The starting design is a helical minibinder of 68 residues that lays its second, third and fourth helices against an RNA polymerase sigma-70 region 2 domain-containing protein.

Target sequence, possibly a single domain: MAHHVKNKDLREEIIICKEQDKLTDKALDMFMVMAEKFSNKLTYVYPEDKEDCISFAVMDCYQYWRGYDPEKSQNAFAYYTQIIKNGFAKGWRRLYGNMPKSSKISISQHSIYNL

Starting binder: MTFEEWLEKNPELLGPGFKILSEIFGEENARLFLEEAYRPTDRDPESEEAKSYYAMFKFLILIEELRQ

A model of the two together, with the target as the first chain:
């Protein structure tokens, strides 16, 4: 059985949330699942740092969830994964801000040919 | 041009960043992420919107390198 949050389910749940102007528990659980899966790709000095980054990312989803417009795009997954990635990038920087030069990747102009 | 035609002309999009995203969320979701990137990139690959999608892949590649 699939263990990934599906875009259709996420999109439909966010529509419900917008109708009531409040996140449902189901939407929050979907954010938690996505953040947890993302967290498994980072390496942490202390085990509590992982939970802090997950919480930071989910709190960002809680703060910015209304920004997804289901009439503009059918792709809720892309919207919320960007929030989650940005939350982890910020959390990682807060925890390990004195990292080597390679961790100072700036968001600069990028071509698709550098992917 | 269709999304599938775009991928055929730009096979590097299915590179390391896409592979990592697929491992995290599954290939179906990773393709949806690329599909959302398609129109902004086709319109203007230097736009901030297009860059935000590439920033995802660059971040994933960085953290994978740091893991190893």
């Amino acid at each position: 059985m699939a263990h990934h949050v599906k875009n259709k389910d996420l999109r439909e749940e966010i529509i419900i949330c917008k109708e009531q102007d409040k996140l449902t528990d189901k939407a929050l659980d979907m954010f938690m699942v996505m953040a947890e899966k993302f967290s498994n790709k980072l390496t942490y000095v202390y085990p509590e740092d992982k939970e802090d980054c997950i919480s930071f990312a989910v709190m960002d989803c809680y703060q910015y969830w209304r920004g997804y417009d289901p009439e503009k795009s059918q792709n809720a997954f892309a919207y919320y994964t960007q929030i989650i990635k940005n939350g982890f990038a910020k959390g990682w920087r807060r925890l390990y801000g004195n990292m080597p030069k390679s961790s100072k990747i700036s968001i600069s102009q990028h071509s698709i040919y550098n992917l | 041009m269709t999304f599938e035609e775009w991928l055929e002309k730009n096979p590097e999009l299915l590179g390391p960043g896409f592979k990592i995203l697929s491992e995290i969320f599954g290939e179906e979701n990773a393709r949806l992420f690329l599909e959302e990137a398609y129109r902004p990139t086709d319109r203007d690959p230097e736009s901030e919107e297009a860059k935000s999608y590439y920033a995802m892949f660059k971040f994933l590649i960085l953290i994978e390198e740091l893991r190893q």

Every structure and binding effect here is computed, not measured.

The binder's Ile24, Phe25, Met56, Phe59 and Leu60 gather around target Phe38, while its Glu23 and Glu64 form salt bridges with target Lys41. On the third helix, Asn29, Leu32 and Glu36 supply hydrogen bonds. Each candidate is made from, and compared with, the best design so far, called the parent sequence.

What does p.Asn29Met + p.Glu36Ser do? It makes binding much less likely, by the model. Asn29 normally hydrogen-bonds to the backbone of target Val5, and Glu36 to target Ser73. Methionine lacks the amide and serine has less reach, which may explain why no reliable complex emerges.

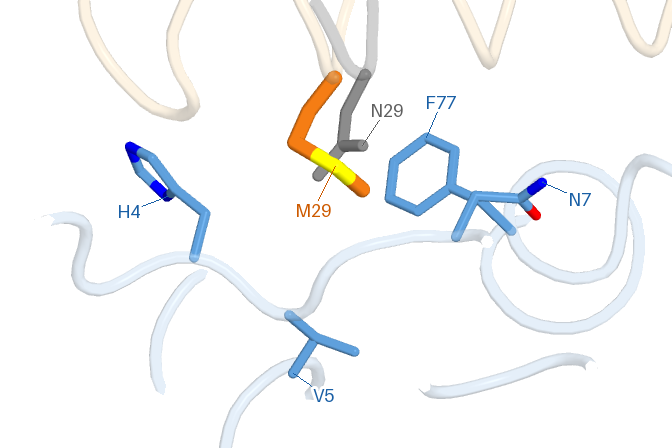
Edit p.Asn29Met overlaid on the parent pose, old side chain gray, new orange, and target His4, Val5, Asn7 and Phe77 blue. The close-ups each come from a single predicted structure, whose polar contacts are dashed; the text follows the consensus of the predictions, so the two can differ.

How does p.Leu13Ile + p.Glu36Tyr fare? It ranks far lower. Binder position 13 stays peripheral, while Tyr36 still rests against target Asn75 and Ala78 but loses the bond to Ser73. Packing may be a poor substitute for that polar contact.

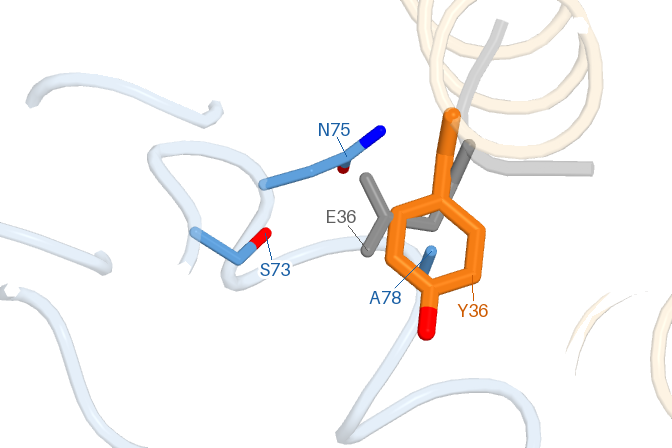
Edit p.Glu36Tyr beside target Ser73, Asn75 and Ala78.

What about p.Asn29Thr + p.Leu66Tyr? Predicted affinity is much lower, and the binder's placement is uncertain. Threonine is polar but may not reach the target backbone as asparagine does. Alternatively, tyrosine may crowd target Trp92 and Met99, which Leu66 only grazes.

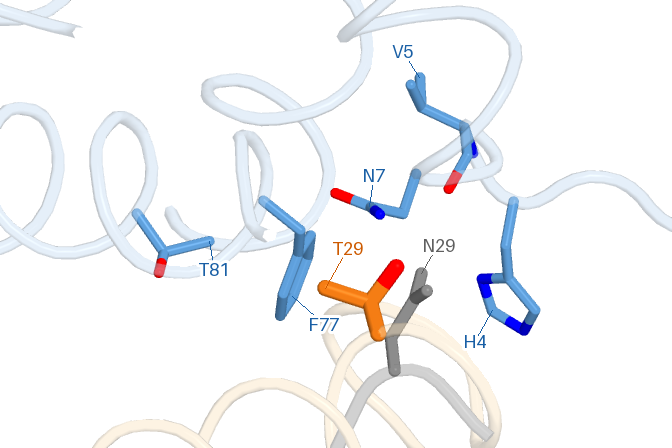
Edit p.Asn29Thr overlaid on the parent pose near target Val5 and Phe77.

Where does p.Asn10Asp + p.Phe25Ile + p.Asn29Met rank? Far lower, with no dependable structure to inspect. Binder Asn10 has no lasting contact, but Phe25 nestles among target Met34, Phe38, Phe77 and Thr81. Losing that ring along with the Asn29 amide plausibly removes neighbouring anchors.

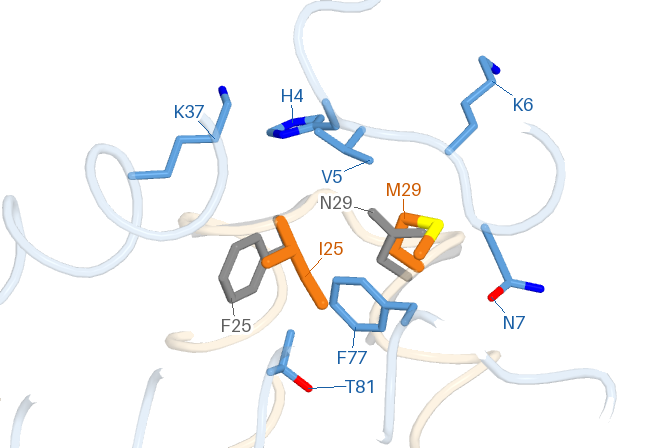
Edits p.Phe25Ile + p.Asn29Met overlaid on the parent pose near target Val5, Phe77 and Thr81.

What follows from p.Leu32Gln + p.Glu36Asn + p.Arg67Phe? These edits are predicted to impair binding severely. In the parent sequence, Leu32 lies against target Asn7, Glu36 bonds to target Ser73, and Arg67 adjoins target Lys41. The new complex is too uncertain to show which change matters.

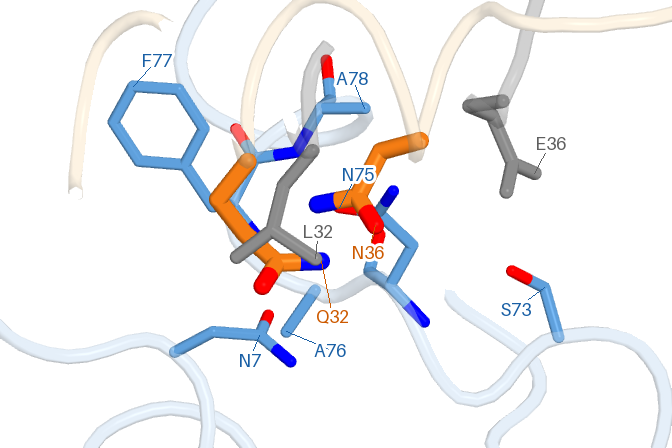
Edits p.Leu32Gln + p.Glu36Asn overlaid on the parent pose near target Asn7, Ser73 and Asn75.

How does the model judge p.Leu13Ala + p.Glu28Gln? This candidate ranks about the same and is not kept. Binder position 13 trades faint contacts with target Ile112 and Leu115 for one with Tyr113, and position 28 has no stable partner either way.

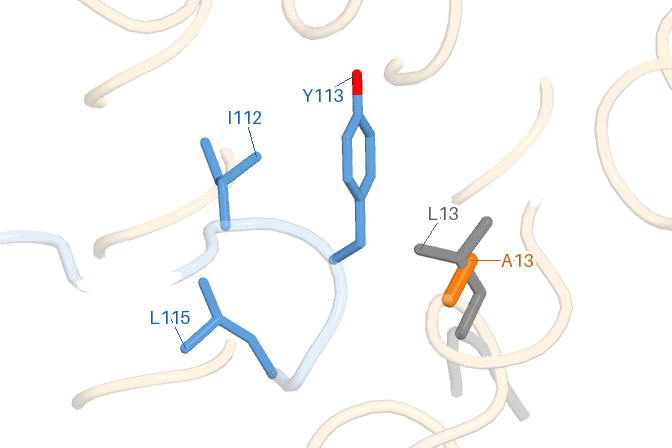
Edit p.Leu13Ala with target Ile112, Tyr113 and Leu115.

And p.Glu28Gln + p.Glu46Thr + p.Arg67Gln? Predicted affinity is essentially unchanged, so the parent sequence stays. Gln67 removes a positive charge beside target Lys41 and bonds to the backbones of Lys41 and Thr43, while the other edited positions hardly engage. Binder Ile63 loses its contact with Lys41, perhaps offsetting the gain.

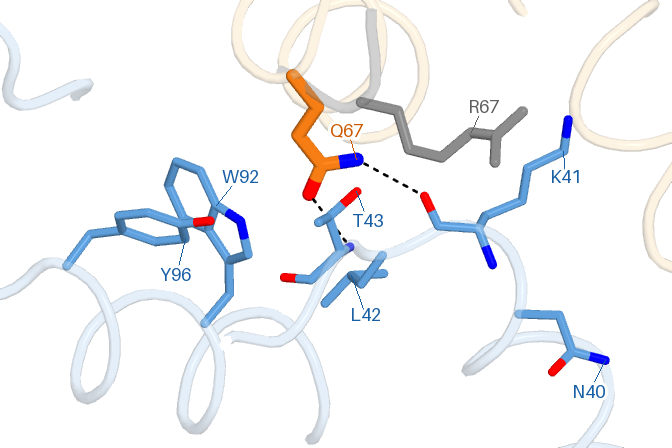
Edit p.Arg67Gln beside target Lys41, Leu42 and Thr43.

What happens with p.Ala55Asp + p.Phe59Tyr + p.Leu66Met? The candidate ranks higher and becomes the parent sequence. Tyr59 keeps the ring's contacts with target Phe38, Lys85 and Ala89 and adds Met99. Flexible Met66 settles against target Trp92 and Met99, which leucine only skims, while Asp55 just brushes target Lys85. Fuller hydrophobic packing is a likely reason, although no edit is tested alone and contacts also shift elsewhere.

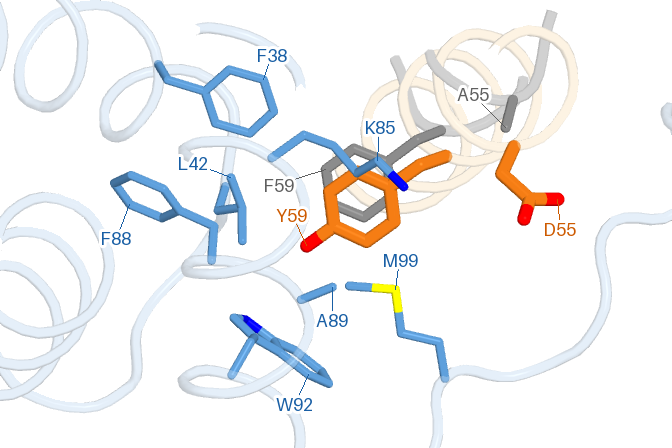
Edits p.Ala55Asp + p.Phe59Tyr with target Phe38, Lys85, Ala89 and Met99.

How does p.Phe25Met + p.Leu62Ile + p.Ile63Val compare? It is far less likely to bind, by the model. Met25 keeps target Phe77 and Thr81 but loses Met34 and Phe38, suggesting that a ring fills this site better. Ile62 exchanges target Ser102 for Ile105, and Val63 retains isoleucine's partners.

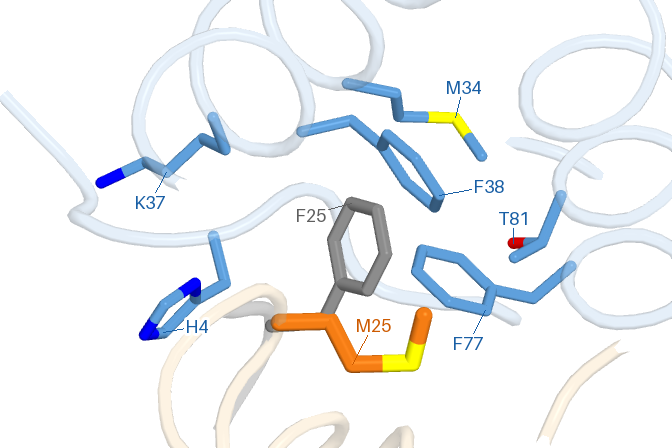
Edit p.Phe25Met among target Met34, Phe38, Phe77 and Thr81.

What is the effect of p.Trp6Ile + p.Gly17Trp + p.Gly26His? Predicted affinity is far lower, and the model cannot place the binder with confidence. In the parent sequence, Trp6 meets target Tyr113, Gly17 bonds backbone to backbone with target Leu115, and Gly26 sits in a loop by target His4. Bulky side chains may not fit where the glycines sit.

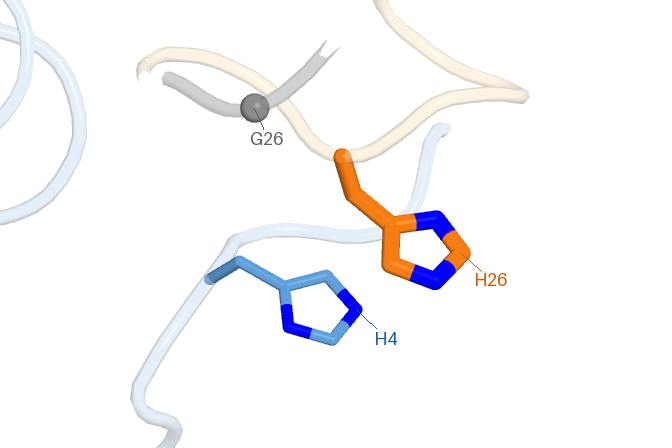
Edit p.Gly26His beside target His4.

What about p.Met56Thr + p.Phe57Tyr? The pair is predicted to improve binding and is carried forward. Where Met56 simply packs against target Thr81, Gln82 and Lys85, Thr56 hydrogen-bonds to the latter two. Tyr57 keeps the contacts with target Ile112 and Leu115. A small hydroxyl side chain seems to suit the polar surroundings of position 56, though either edit could contribute.

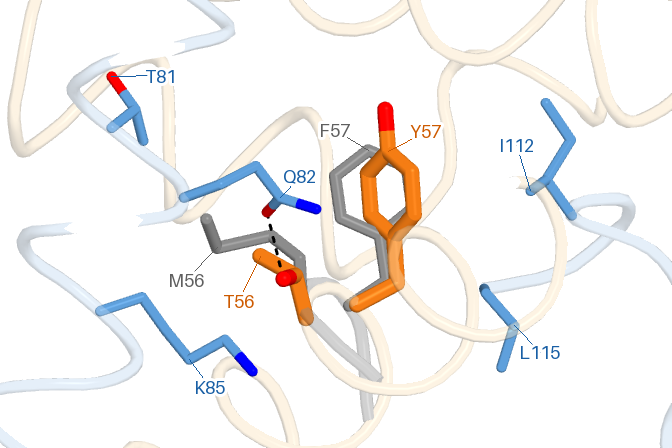
Edits p.Met56Thr + p.Phe57Tyr with target Gln82, Lys85, Ile112 and Leu115.

Where does p.Leu13Trp + p.Pro16Val + p.Asn29Phe land? It ranks much lower and yields no trustworthy pose. The parent's Leu13 and Pro16 touch target Tyr113 and Leu115, respectively. Phenylalanine at 29 might look suited to nearby target Phe77, but its ring cannot replace the hydrogen bond to Val5.

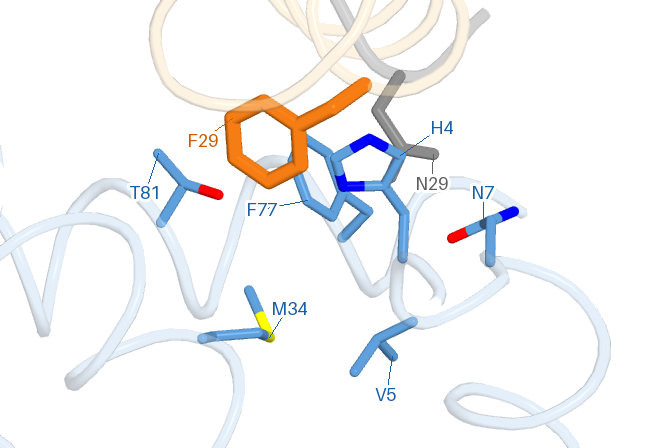
Edit p.Asn29Phe overlaid on the parent pose near target Val5 and Phe77.

How does p.Phe25Tyr + p.Pro40Val + p.Tyr53Phe fare? It is more likely to bind, by the model, and takes over as the parent sequence. Tyr25 preserves the ring's packing and adds a hydrogen bond to the backbone of target Met34. Phe53 reaches target Ala78 as well as Gln82, and Val40 stays off the interface. Both added contacts may help.

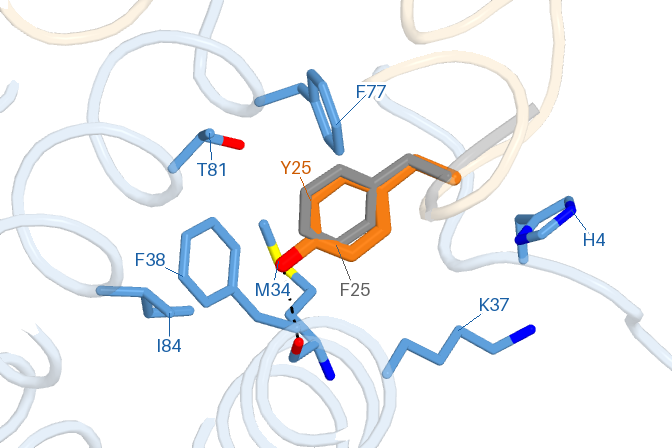
Edit p.Phe25Tyr among target Met34, Lys37, Phe38 and Phe77.

What comes of p.Ile24Lys + p.Arg39Lys + p.Ile63Val? The set is predicted to impair binding greatly, leaving the complex unresolved. Ile24 normally lies against target Lys37, Phe38 and Lys41, where another lysine would probably be repelled. Valine may also thin the packing of position 63 around target Leu42, whereas binder Arg39 is marginal.

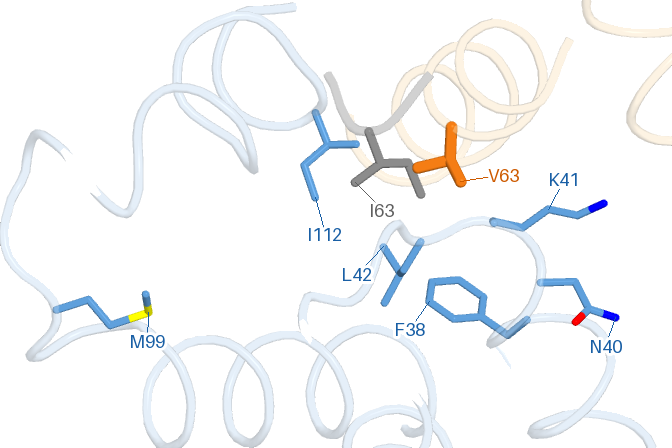
Edit p.Ile63Val with target Phe38, Lys41, Leu42 and Met99.

And p.Tyr25Phe + p.Leu62Phe? This candidate ranks far lower. Position 25 loses its bond to target Met34, and Phe62 leaves target Met99, Ser102 and Ile107 for His110. Binder Tyr59 and Ile63 also lose Met99. Since earlier parents tolerate Phe25, disruption by the larger residue at 62 may be part of the cost.

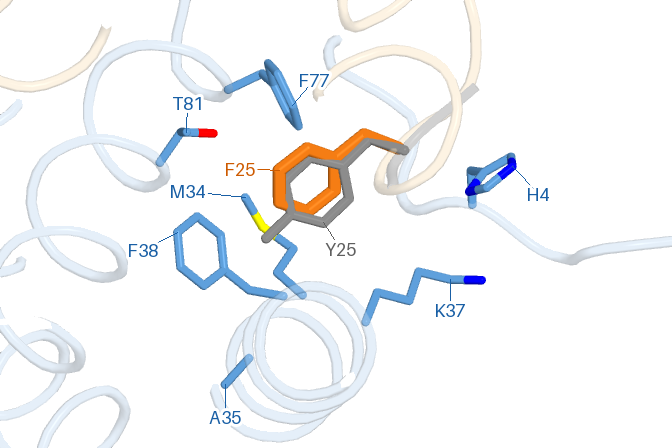
Edit p.Tyr25Phe among target Met34, Lys37, Phe38 and Phe77.

What does the model make of p.Tyr25Trp + p.Leu32Arg + p.Glu36Tyr? It finds binding much less likely and offers no convincing arrangement. Tryptophan lacks the hydroxyl and may overfill the site by target Met34. The other edits replace the residues that engage target Asn7, Ser73 and Asn75, so the causes cannot be separated.

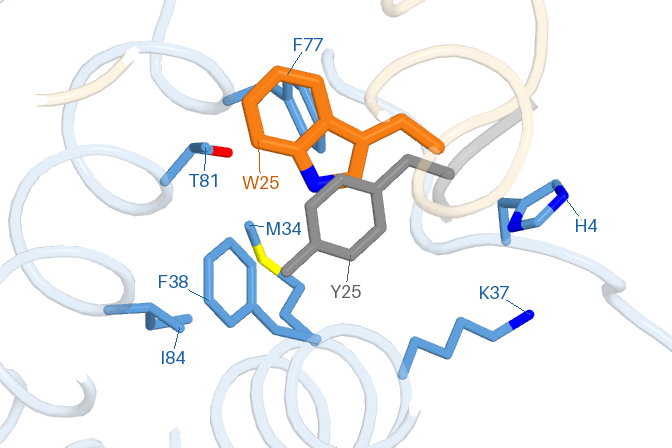
Edit p.Tyr25Trp overlaid on the parent pose near target Met34, Phe38 and Phe77.

How does p.Glu12Leu + p.Glu23Gln + p.Gly26Leu compare? Its predicted affinity is much lower. Gln23 reduces the salt bridge with target Lys41 to a neutral hydrogen bond. Leu26 touches target His4, but the backbone bonds from binder positions 25 and 26 to that histidine vanish. Position 12 is peripheral, so these polar losses seem the likelier cause.

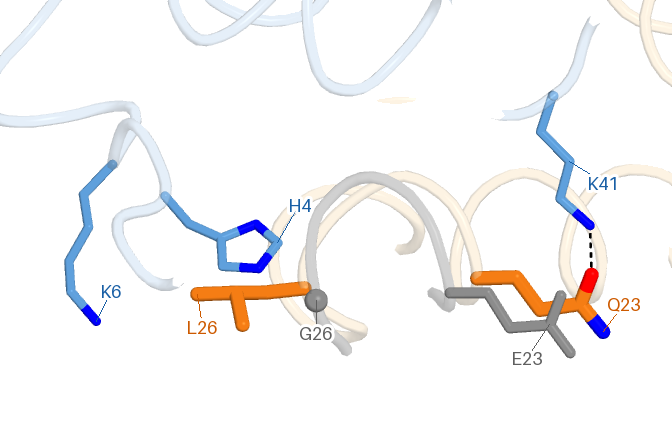
Edits p.Glu23Gln + p.Gly26Leu with target His4, Lys6 and Lys41.

The best design ranks far higher than the start and carries p.Phe25Tyr + p.Pro40Val + p.Tyr53Phe + p.Ala55Asp + p.Met56Thr + p.Phe57Tyr + p.Phe59Tyr + p.Leu66Met. Its interface is modelled with confidence.

Final binder: MTFEEWLEKNPELLGPGFKILSEIYGEENARLFLEEAYRVTDRDPESEEAKSFYDTYKYLILIEEMRQ

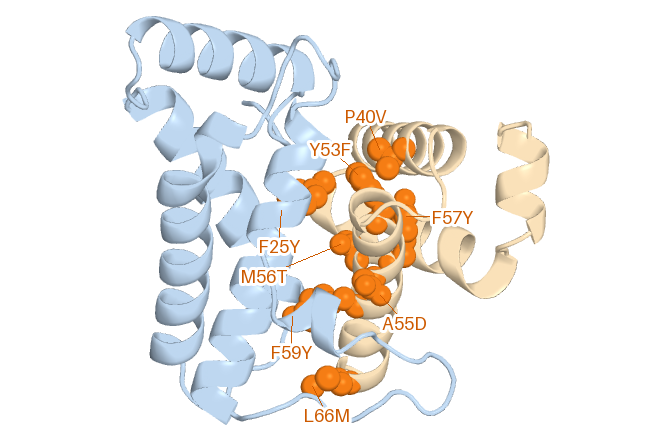
The final complex, target pale blue and binder pale orange, with side chains that differ from the start as orange spheres.

Against this target, the predictions favor a hydrophobic centre edged with specific polar contacts. Binder Ile24, Tyr25, Tyr59, Leu60 and Ile63 cover target Phe38, with Tyr25 also bonding to the target backbone, and Leu62 and Met66 extend the packing over target Met99. Around them, the favored binder residues are an amide at 29, glutamate at 36, threonine at 56 for target Gln82, and acids at 23 and 64 for target Lys41.

Because the edits come in groups, the cautions are inferences. The predictions argue against replacing binder Asn29, Glu36 or Gly26, removing or enlarging the ring at 25, putting a ring at 62, shortening Ile63, or making positions 23 and 24 more positive beside the target's lysines.